# Minibinder variants against dihydrofolate reductase

The starting design is a helical minibinder of 81 residues that rests mainly its second and fourth helices against the target, dihydrofolate reductase.

Target sequence: MAWQNVKVVHVVAMDKNHCIGKGNALPWHISADLKHFKEITQGGVVIMGRKTLESMGRALPNRVNWVITRDINWHFDGVKIAYSIEDALNAALEDAKNTEKQALFIIGGGEIFKQTLSIADRLELTHVDLDVQGDAHYPTIPSEFHKTASEQQVDEKSGTSFEFATYKK

Starting design: NPLADALQGGLSPARALGFFALGVIMAAENDPNYDEAKKREYEQQVRDAYNEIYPNASDQNRRLMDELLEEAFEELEELLQ

This is the structural model for those sequences.
């Protein structure tokens, strides 16, 4: 039996403009989306840029946290550190083989999404029905990705419509 | 100060607090000693993050953060059941 291939999976929420972040300007909170993120990544391996981790303020429990930075003096409790995307992917692959998810979950930021999109096997995108201005964006979804699952919801507290969408090649 | 850096690093204040609170809730779910006293400790972690982020947050983000804090406390209470 060939051993299972580990999948590269993007997990991200974005508005109509593909905006995924900007300091004070990105004004949404959707608890169902955070629960969705938790369920997808729980027990797995997550890969992120340093700025994404610093924004979260802590490593995510019950998963292996890989952080990419070029700063050899940077450290943060509870994470594994890589100094390039390639090194992070290679090292995280070994961790992911030991998980039930058999996946590397890319959770941001925008540059990491851009550089890993060509090797992604699945995109778990949350499309938030908002039109905000921001300085961090998810790249254009390549045409070889097709939406294979869709779940439309409305956030109870804000009235904001959103969609959990799965894209595959 | 990692949480102050969130305002400079890419997530909005509300998203940053949302992910921080998610991490606290997950830690509480996995805490074999979770009880009323531990709940108060976890609530304080979220409140501390809220207070650290709040001065630099816009009014819109502050309103979202208020809702988020209440939701996080409700979830931590539900874990006692």
């Amino acid at each position: 039996m060939a051993w299972q291939n580990v999948k590269v999976v993007h997990v991200v929420a974005m508005d109509k403009n593909h905006c995924i972040g900007k300091g004070n300007a990105l004004p949404w909170h959707i608890s169902a989306d955070l629960k969705h993120f938790k369920e997808i990544t729980q027990g797995g391996v997550v890969i992120m840029g340093r700025k994404t981790l610093e924004s979260m303020g802590r490593a995510l429990p019950n998963r292996v946290n890989w952080v990419i930075t070029r700063d050899i003096n940077w450290h943060f409790d509870g994470v594994k550190i890589a100094y390039s995307i390639e090194d992070a992917l290679n090292a995280a692959l070994e961790d992911a083989k030991n998980t039930e998810k058999q996946a590397l979950f890319i959770i941001g930021g925008g540059e990491i999404f851009k550089q890993t999109l060509s090797i992604a096997d699945r995109l778990e995108l949350t499309h938030v029905d908002l039109d905000v201005q921001g300085d961090a964006h998810y790249p254009t979804i390549p045409s070889e990705f097709h939406k294979t699952a869709s779940e439309q919801q409305v956030d109870e507290k804000s009235g904001t419509s959103f969609e959990f969408a799965t894209y595959k090649k | 100060n990692p949480l102050a850096d969130a305002l400079q690093g890419g997530l909005s204040p509300a998203r940053a607090l949302g992910f921080f609170a998610l991490g606290v809730i997950m830690a509480a779910e996995n805490d074999p000693n979770y009880d009323e006293a531990k709940k108060r400790e976890y609530e304080q972690q979220v409140r501390d993050a809220y207070n650290e982020i709040y001065p630099n947050a816009s009014d819109q983000n502050r309103r979202l953060m208020d809702e988020l804090l209440e939701e996080a406390f409700e979830e931590l209470e539900e874990l006692l059941q």

Binder helix 2 lays Phe19, Phe20, Leu22 and Met26 across a largely nonpolar surface that includes target Leu34, Phe37, Met56 and Leu60. Toward either end of that helix, Arg15 and Glu29 form salt bridges with target Asp33 and Lys38, respectively. Helix 4 runs along the target loop from Pro27 to His29 and reaches target Lys157, while the binder's loops hydrogen-bond to target residues including Asn24 and Ser55.

All the structures and binding outcomes described here come from computation, and none has been measured. Each candidate is made from, and compared with, the parent sequence, meaning the best design up to that point.

1. Replacing binder Gly23 with Trp and Val24 with Asp, both in helix 2, sends computed binding far down. In the parent sequence, Gly23 just grazes target Arg58 and Pro61, and Val24 rests against Arg58. The candidate cannot be placed reliably on the target, so its contacts are unknown. A bulky indole may not fit where glycine sat, or a charge may be unwelcome in place of valine, but the two effects cannot be separated here. Neither replacement is kept.

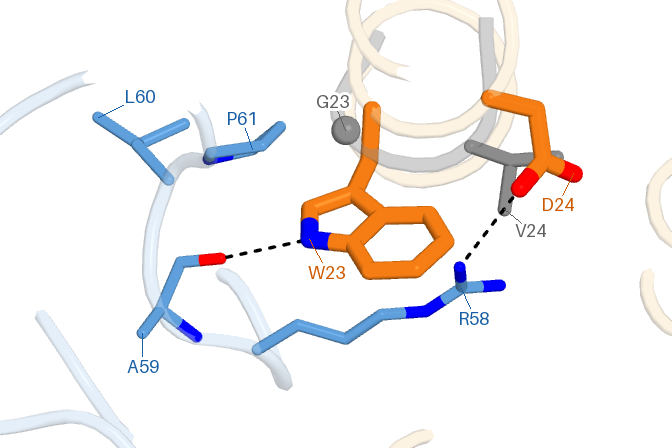
Binder Gly23 to Trp and Val24 to Asp near target Arg58 to Pro61, with old side chains in gray, new ones in orange and target residues in blue. Dashes in these pictures mark polar contacts in a single prediction; only those that persist from model to model count as bonds in the text.

2. With Glu67 to Asp in binder helix 4, the candidate scores about level with the parent sequence. Either acid makes only glancing contact with target Lys157, so shortening the side chain while keeping its charge probably matters little. A hydrogen bond appears elsewhere, between binder Ser58 and target Asn24, without evident benefit. Glu67 stays.

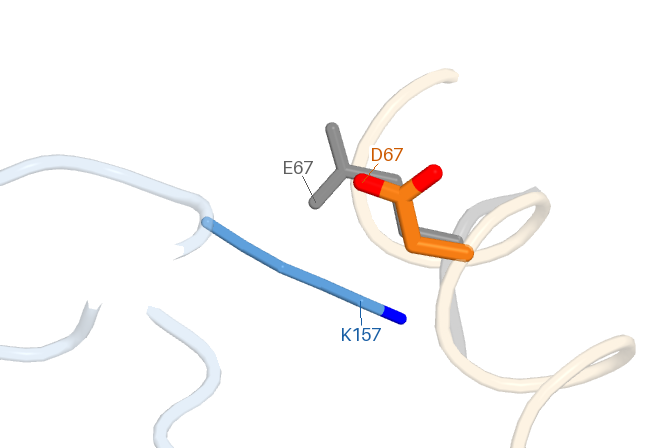
Binder Glu67 to Asp beside target Lys157.

3. Glu29 to Leu, late in binder helix 2, gives a far poorer predicted binder. The glutamate forms a salt bridge with target Lys38, which the uncharged leucine cannot make, and no dependable bound arrangement emerges for the candidate. Since this is the only replacement, the charge pair seems important for holding this end of the helix in place. Glu29 is retained.

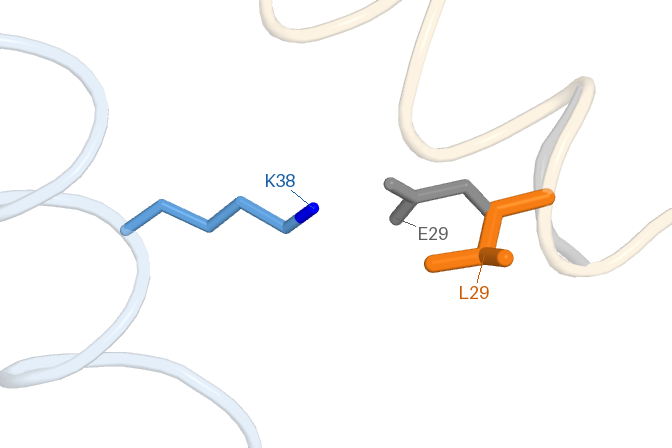
Binder Glu29 to Leu beside target Lys38, with the candidate laid onto the pose of the parent sequence.

4. Leu68 to Val in binder helix 4 is predicted to boost binding greatly. Both side chains lie against target His29. Elsewhere, binder Ala6 loses contact with target Ser55, and binder Gly10 loses its backbone hydrogen bond to target Lys22. The shorter valine may let the helix settle more comfortably over the histidine, though the contacts do not explain so large a gain. This candidate becomes the parent sequence.

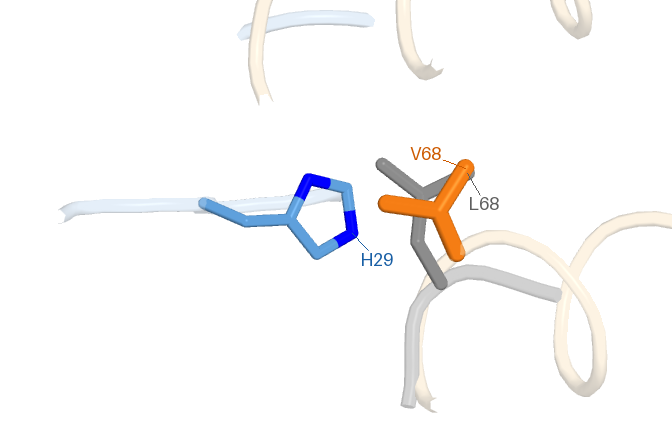
Binder Leu68 to Val beside target His29.

5. The candidate carrying Phe20 to Tyr in helix 2 and Asn61 to Thr in helix 4 is predicted to bind more weakly. Tyrosine covers target Met56, Gly57 and Arg58 just as phenylalanine does. Binder Asn61 lightly brushes target Asn24 and Leu26 in the parent sequence, whereas threonine brushes only Asn24. The cost could come from adding a hydroxyl to a packed ring, from the shorter reach of threonine, or from both. The pair is dropped.

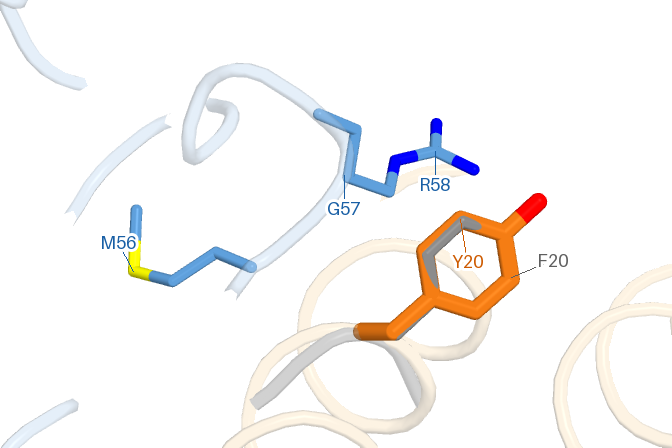
Binder Phe20 to Tyr with target Met56, Gly57 and Arg58.

6. Leu11 to Glu and Ser58 to Ala, in two binder loops, together score far below the parent sequence. Leu11 lies against target Ser55 and makes a backbone hydrogen bond to it; glutamate keeps the contact but loses the bond. Ala58 preserves both the packing and the backbone hydrogen bond that serine has with target Asn24. That makes the new charge at position 11 the likelier cause, although it is not tested alone. A salt bridge regained between binder Glu75 and target Lys35 does not compensate, and neither replacement is carried forward.

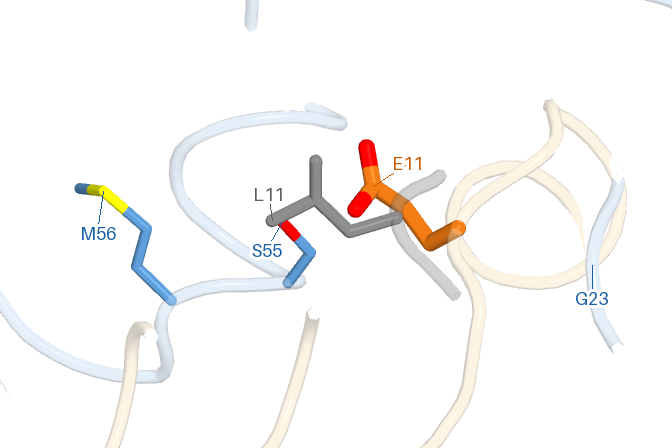
Binder Leu11 to Glu with target Gly23, Ser55 and Met56.

7. Changing Leu7 to Phe in binder helix 1 leaves computed binding essentially unchanged. Neither residue holds a lasting contact with the target, so the larger ring presumably has nothing to add to the interface. The parent sequence keeps Leu7.

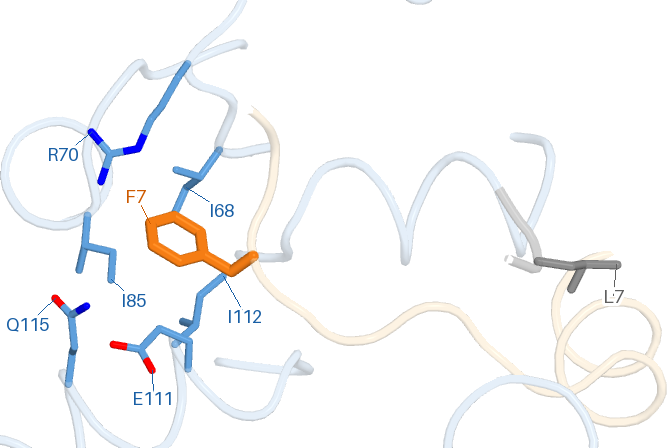
Binder Leu7 to Phe, with the parent sequence laid onto the candidate's pose and target Ile68, Arg70, Ile85, Glu111, Ile112 and Gln115 drawn.

8. Ala27 to Asp in binder helix 2 is predicted to bind more tightly. Alanine scarcely reaches target Arg58 and Pro61, while aspartate forms a salt bridge with Arg58. Binder Gln45 gives up its hydrogen bond to that arginine, so the result suggests that a charged partner suits it better than a neutral amide. Asp27 joins Val68 in the parent sequence.

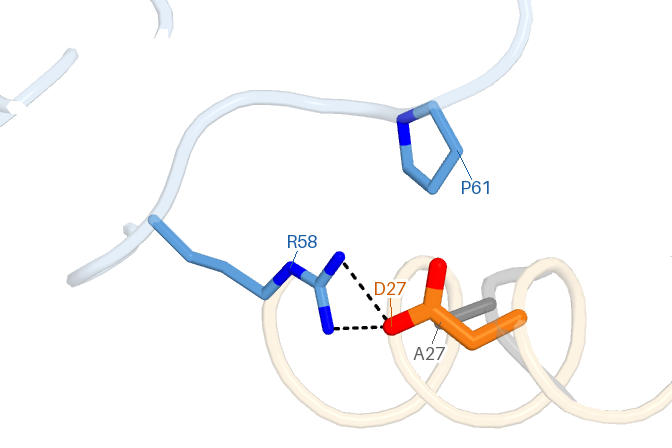
Binder Ala27 to Asp with target Arg58 and Pro61.

9. Phe20 to Asn combined with Leu22 to Lys, both in binder helix 2, is predicted to diminish binding sharply. In the parent sequence, Phe20 lies over target Gly57 and Arg58, and Leu22 leans on target Lys38. The candidate's position on the target is too uncertain to assign contacts. Asparagine removes a broad aromatic surface, and lysine would bring a positive charge next to a target lysine, so either could be responsible. Both are discarded.

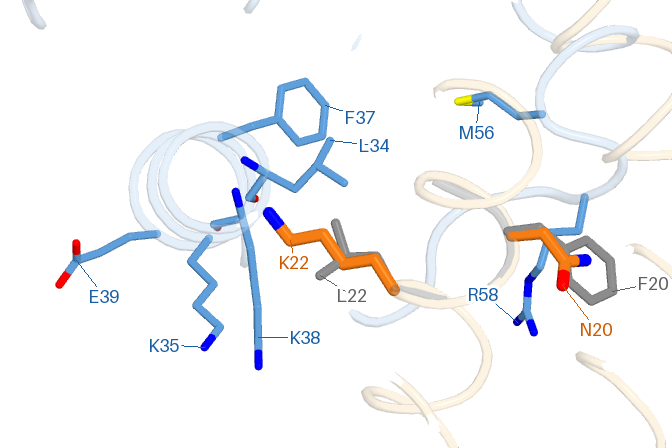
Binder Phe20 to Asn and Leu22 to Lys, laid onto the pose of the parent sequence, with target residues including Leu34, Phe37, Lys38, Met56 and Arg58.

10. Ser58 to His, in the binder loop before helix 4, makes no appreciable difference to predicted binding. Histidine keeps the backbone hydrogen bond to target Asn24 and adds some packing against it. That bond also survives with alanine in candidate 6, which suggests that this position works mainly through its backbone. Ser58 remains.

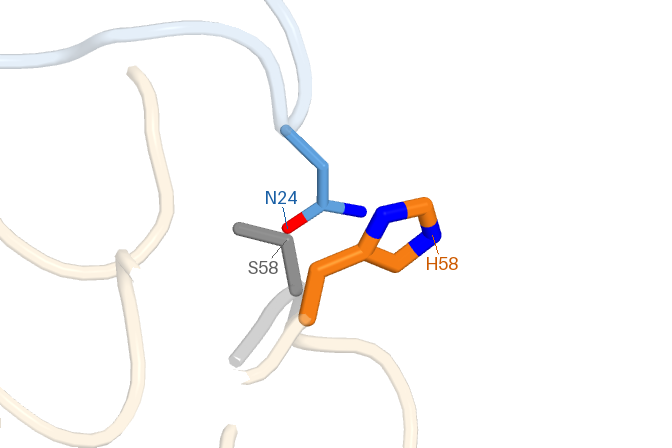
Binder Ser58 to His beside target Asn24.

11. With Asp27 to Phe in binder helix 2, computed binding goes down steeply. The salt bridge to target Arg58 gives way to ring packing against Arg58 and Pro61. Binder Phe20, Leu22 and Gln45 regain contacts with target Met56, Leu34 and Arg58, respectively, while binder Leu64 loses target His29. Taken with the alanine comparison, this suggests that a negative charge is worth more here than added nonpolar surface. Asp27 is retained.

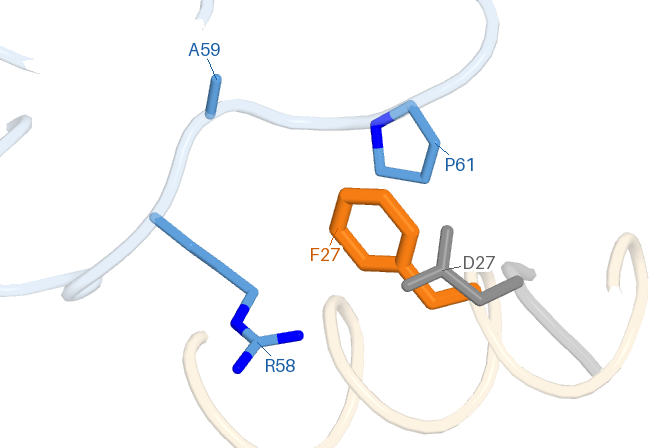
Binder Asp27 to Phe with target Arg58, Ala59 and Pro61.

12. Gly23 to Phe in binder helix 2 scores far below the parent sequence. Where glycine only skims target Arg58 and Pro61, the ring presses against both and against Leu60. Binder Leu11 and Leu22 pick up target Met56 and Leu34, respectively, but binder Asn30 loses its hydrogen bond to target Asn62. A large side chain probably disturbs the close fit of the helix against this loop, a reading that also fits the tryptophan in candidate 1. Gly23 stays.

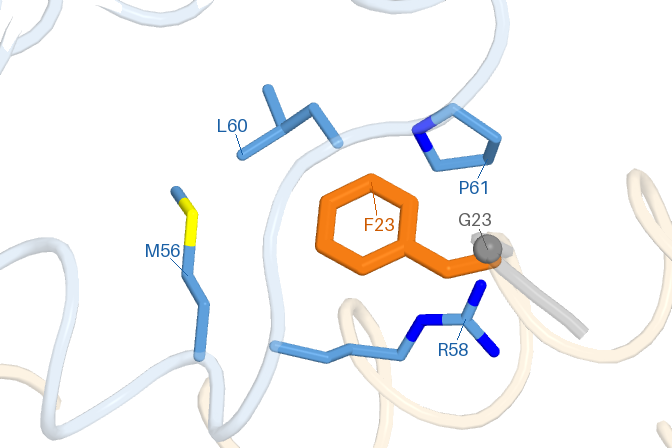
Binder Gly23 to Phe with target Met56, Arg58, Leu60 and Pro61.

13. Phe20 to Trp in binder helix 2 yields about as good a predicted binder as the parent sequence. The indole covers target Gly57 and Arg58 as the phenyl ring does, and binder Gly23 gains a backbone hydrogen bond to Arg58. The site appears to have room for a larger aromatic group, so size alone is unlikely to explain the result with tyrosine in candidate 5. Phe20 is kept.

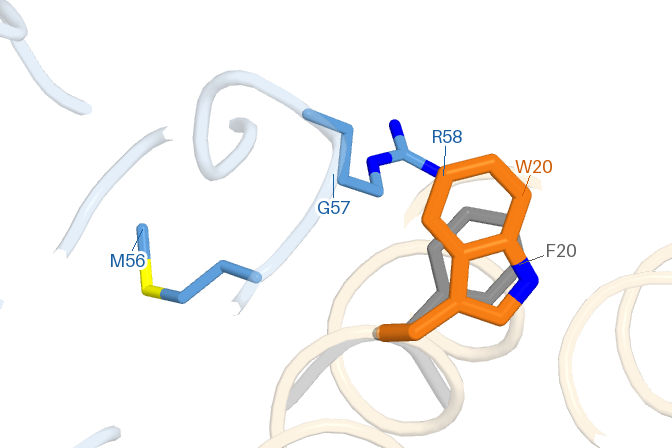
Binder Phe20 to Trp with target Met56, Gly57 and Arg58.

14. The candidate with Val24 to Ile in helix 2 and Glu71 to Met in helix 4 is predicted to bind far more weakly. Valine and isoleucine both make only marginal contact with target Arg58. Binder Glu71, however, hydrogen-bonds to target His29 and lies against target Lys157 in a salt bridge, whereas methionine merely grazes target His29, Ser31 and Leu34. Losing those polar interactions is the more plausible cause, even with binder Glu70 now pairing with Lys157, but a share for isoleucine cannot be excluded. The parent sequence is unchanged.

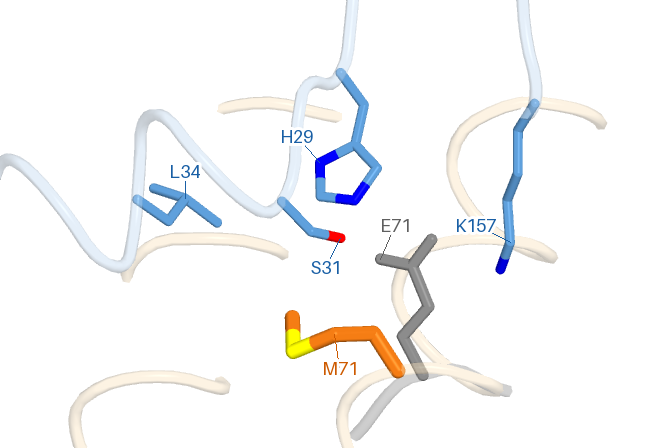
Binder Glu71 to Met with target His29, Ser31, Leu34 and Lys157.

15. Ser12 to Pro, in the binder loop before helix 2, together with Ala49 to Arg in helix 3, scores above the parent sequence. Ser12 has only slight contact with target Gly23 and Leu26, while proline nestles against target Gly21, Lys22 and Leu26. Ala49 has no stable contact, but arginine reaches across to hydrogen-bond with the backbone of target Glu54 and Ser55. Binder Leu7 also gains a backbone hydrogen bond with target Gly23, and binder Leu11 shifts its packing from target Ser55 to Thr52 and Met56. Proline may stiffen the loop and arginine may add an anchor, though their separate contributions are unknown. Both are carried forward.

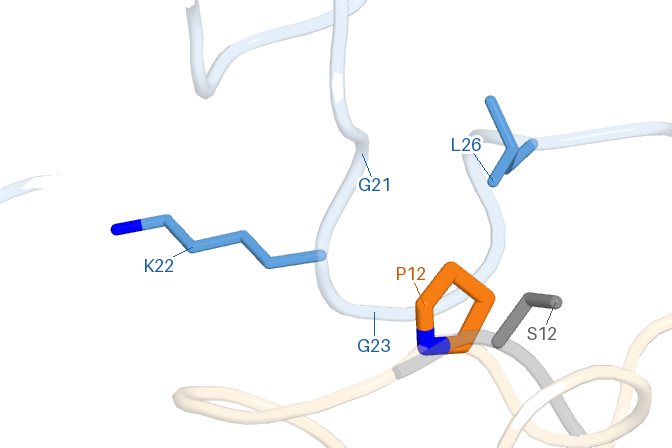
Binder Ser12 to Pro with target Gly21, Lys22, Gly23 and Leu26.

The best design overall is candidate 15, which differs from the start by Ser12 to Pro, Ala27 to Asp, Ala49 to Arg and Leu68 to Val. It is a far better predicted binder than the starting design, and its interface is modelled with confidence.

Final design: NPLADALQGGLPPARALGFFALGVIMDAENDPNYDEAKKREYEQQVRDRYNEIYPNASDQNRRLMDEVLEEAFEELEELLQ

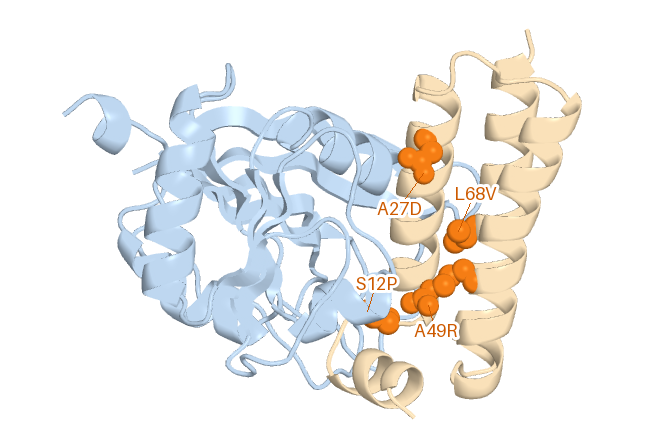
The whole final complex, with the target in pale blue, the binder in pale orange and the side chains that differ from the start as orange spheres.

Against this target, the predictions favor a helix with a nonpolar face, supported by acids that meet the surrounding basic residues. Binder Phe19, Phe20, Leu22 and Met26 supply that face, with Phe or Trp serving about equally at position 20. Binder Asp27 pairs with target Arg58 and binder Glu29 with target Lys38, each supported by single replacements. Binder Glu71 engages target His29 and Lys157, although the evidence for its importance comes from a paired change.

The predictions also favor compact side chains at two binder positions: glycine at 23, and valine over leucine at 68. Pro12 and Arg49 are favored as a pair, while the replacements tried singly at binder positions 7, 58 and 67 matter little. They argue against aromatic bulk at binder position 23 or 27, even when it adds contact, and against trading the salt-bridging acids for nonpolar residues. Less certainly, since none was tested alone, they also disfavor a charge in place of binder Leu11, Leu22 or Val24, and a small polar residue in place of Phe20.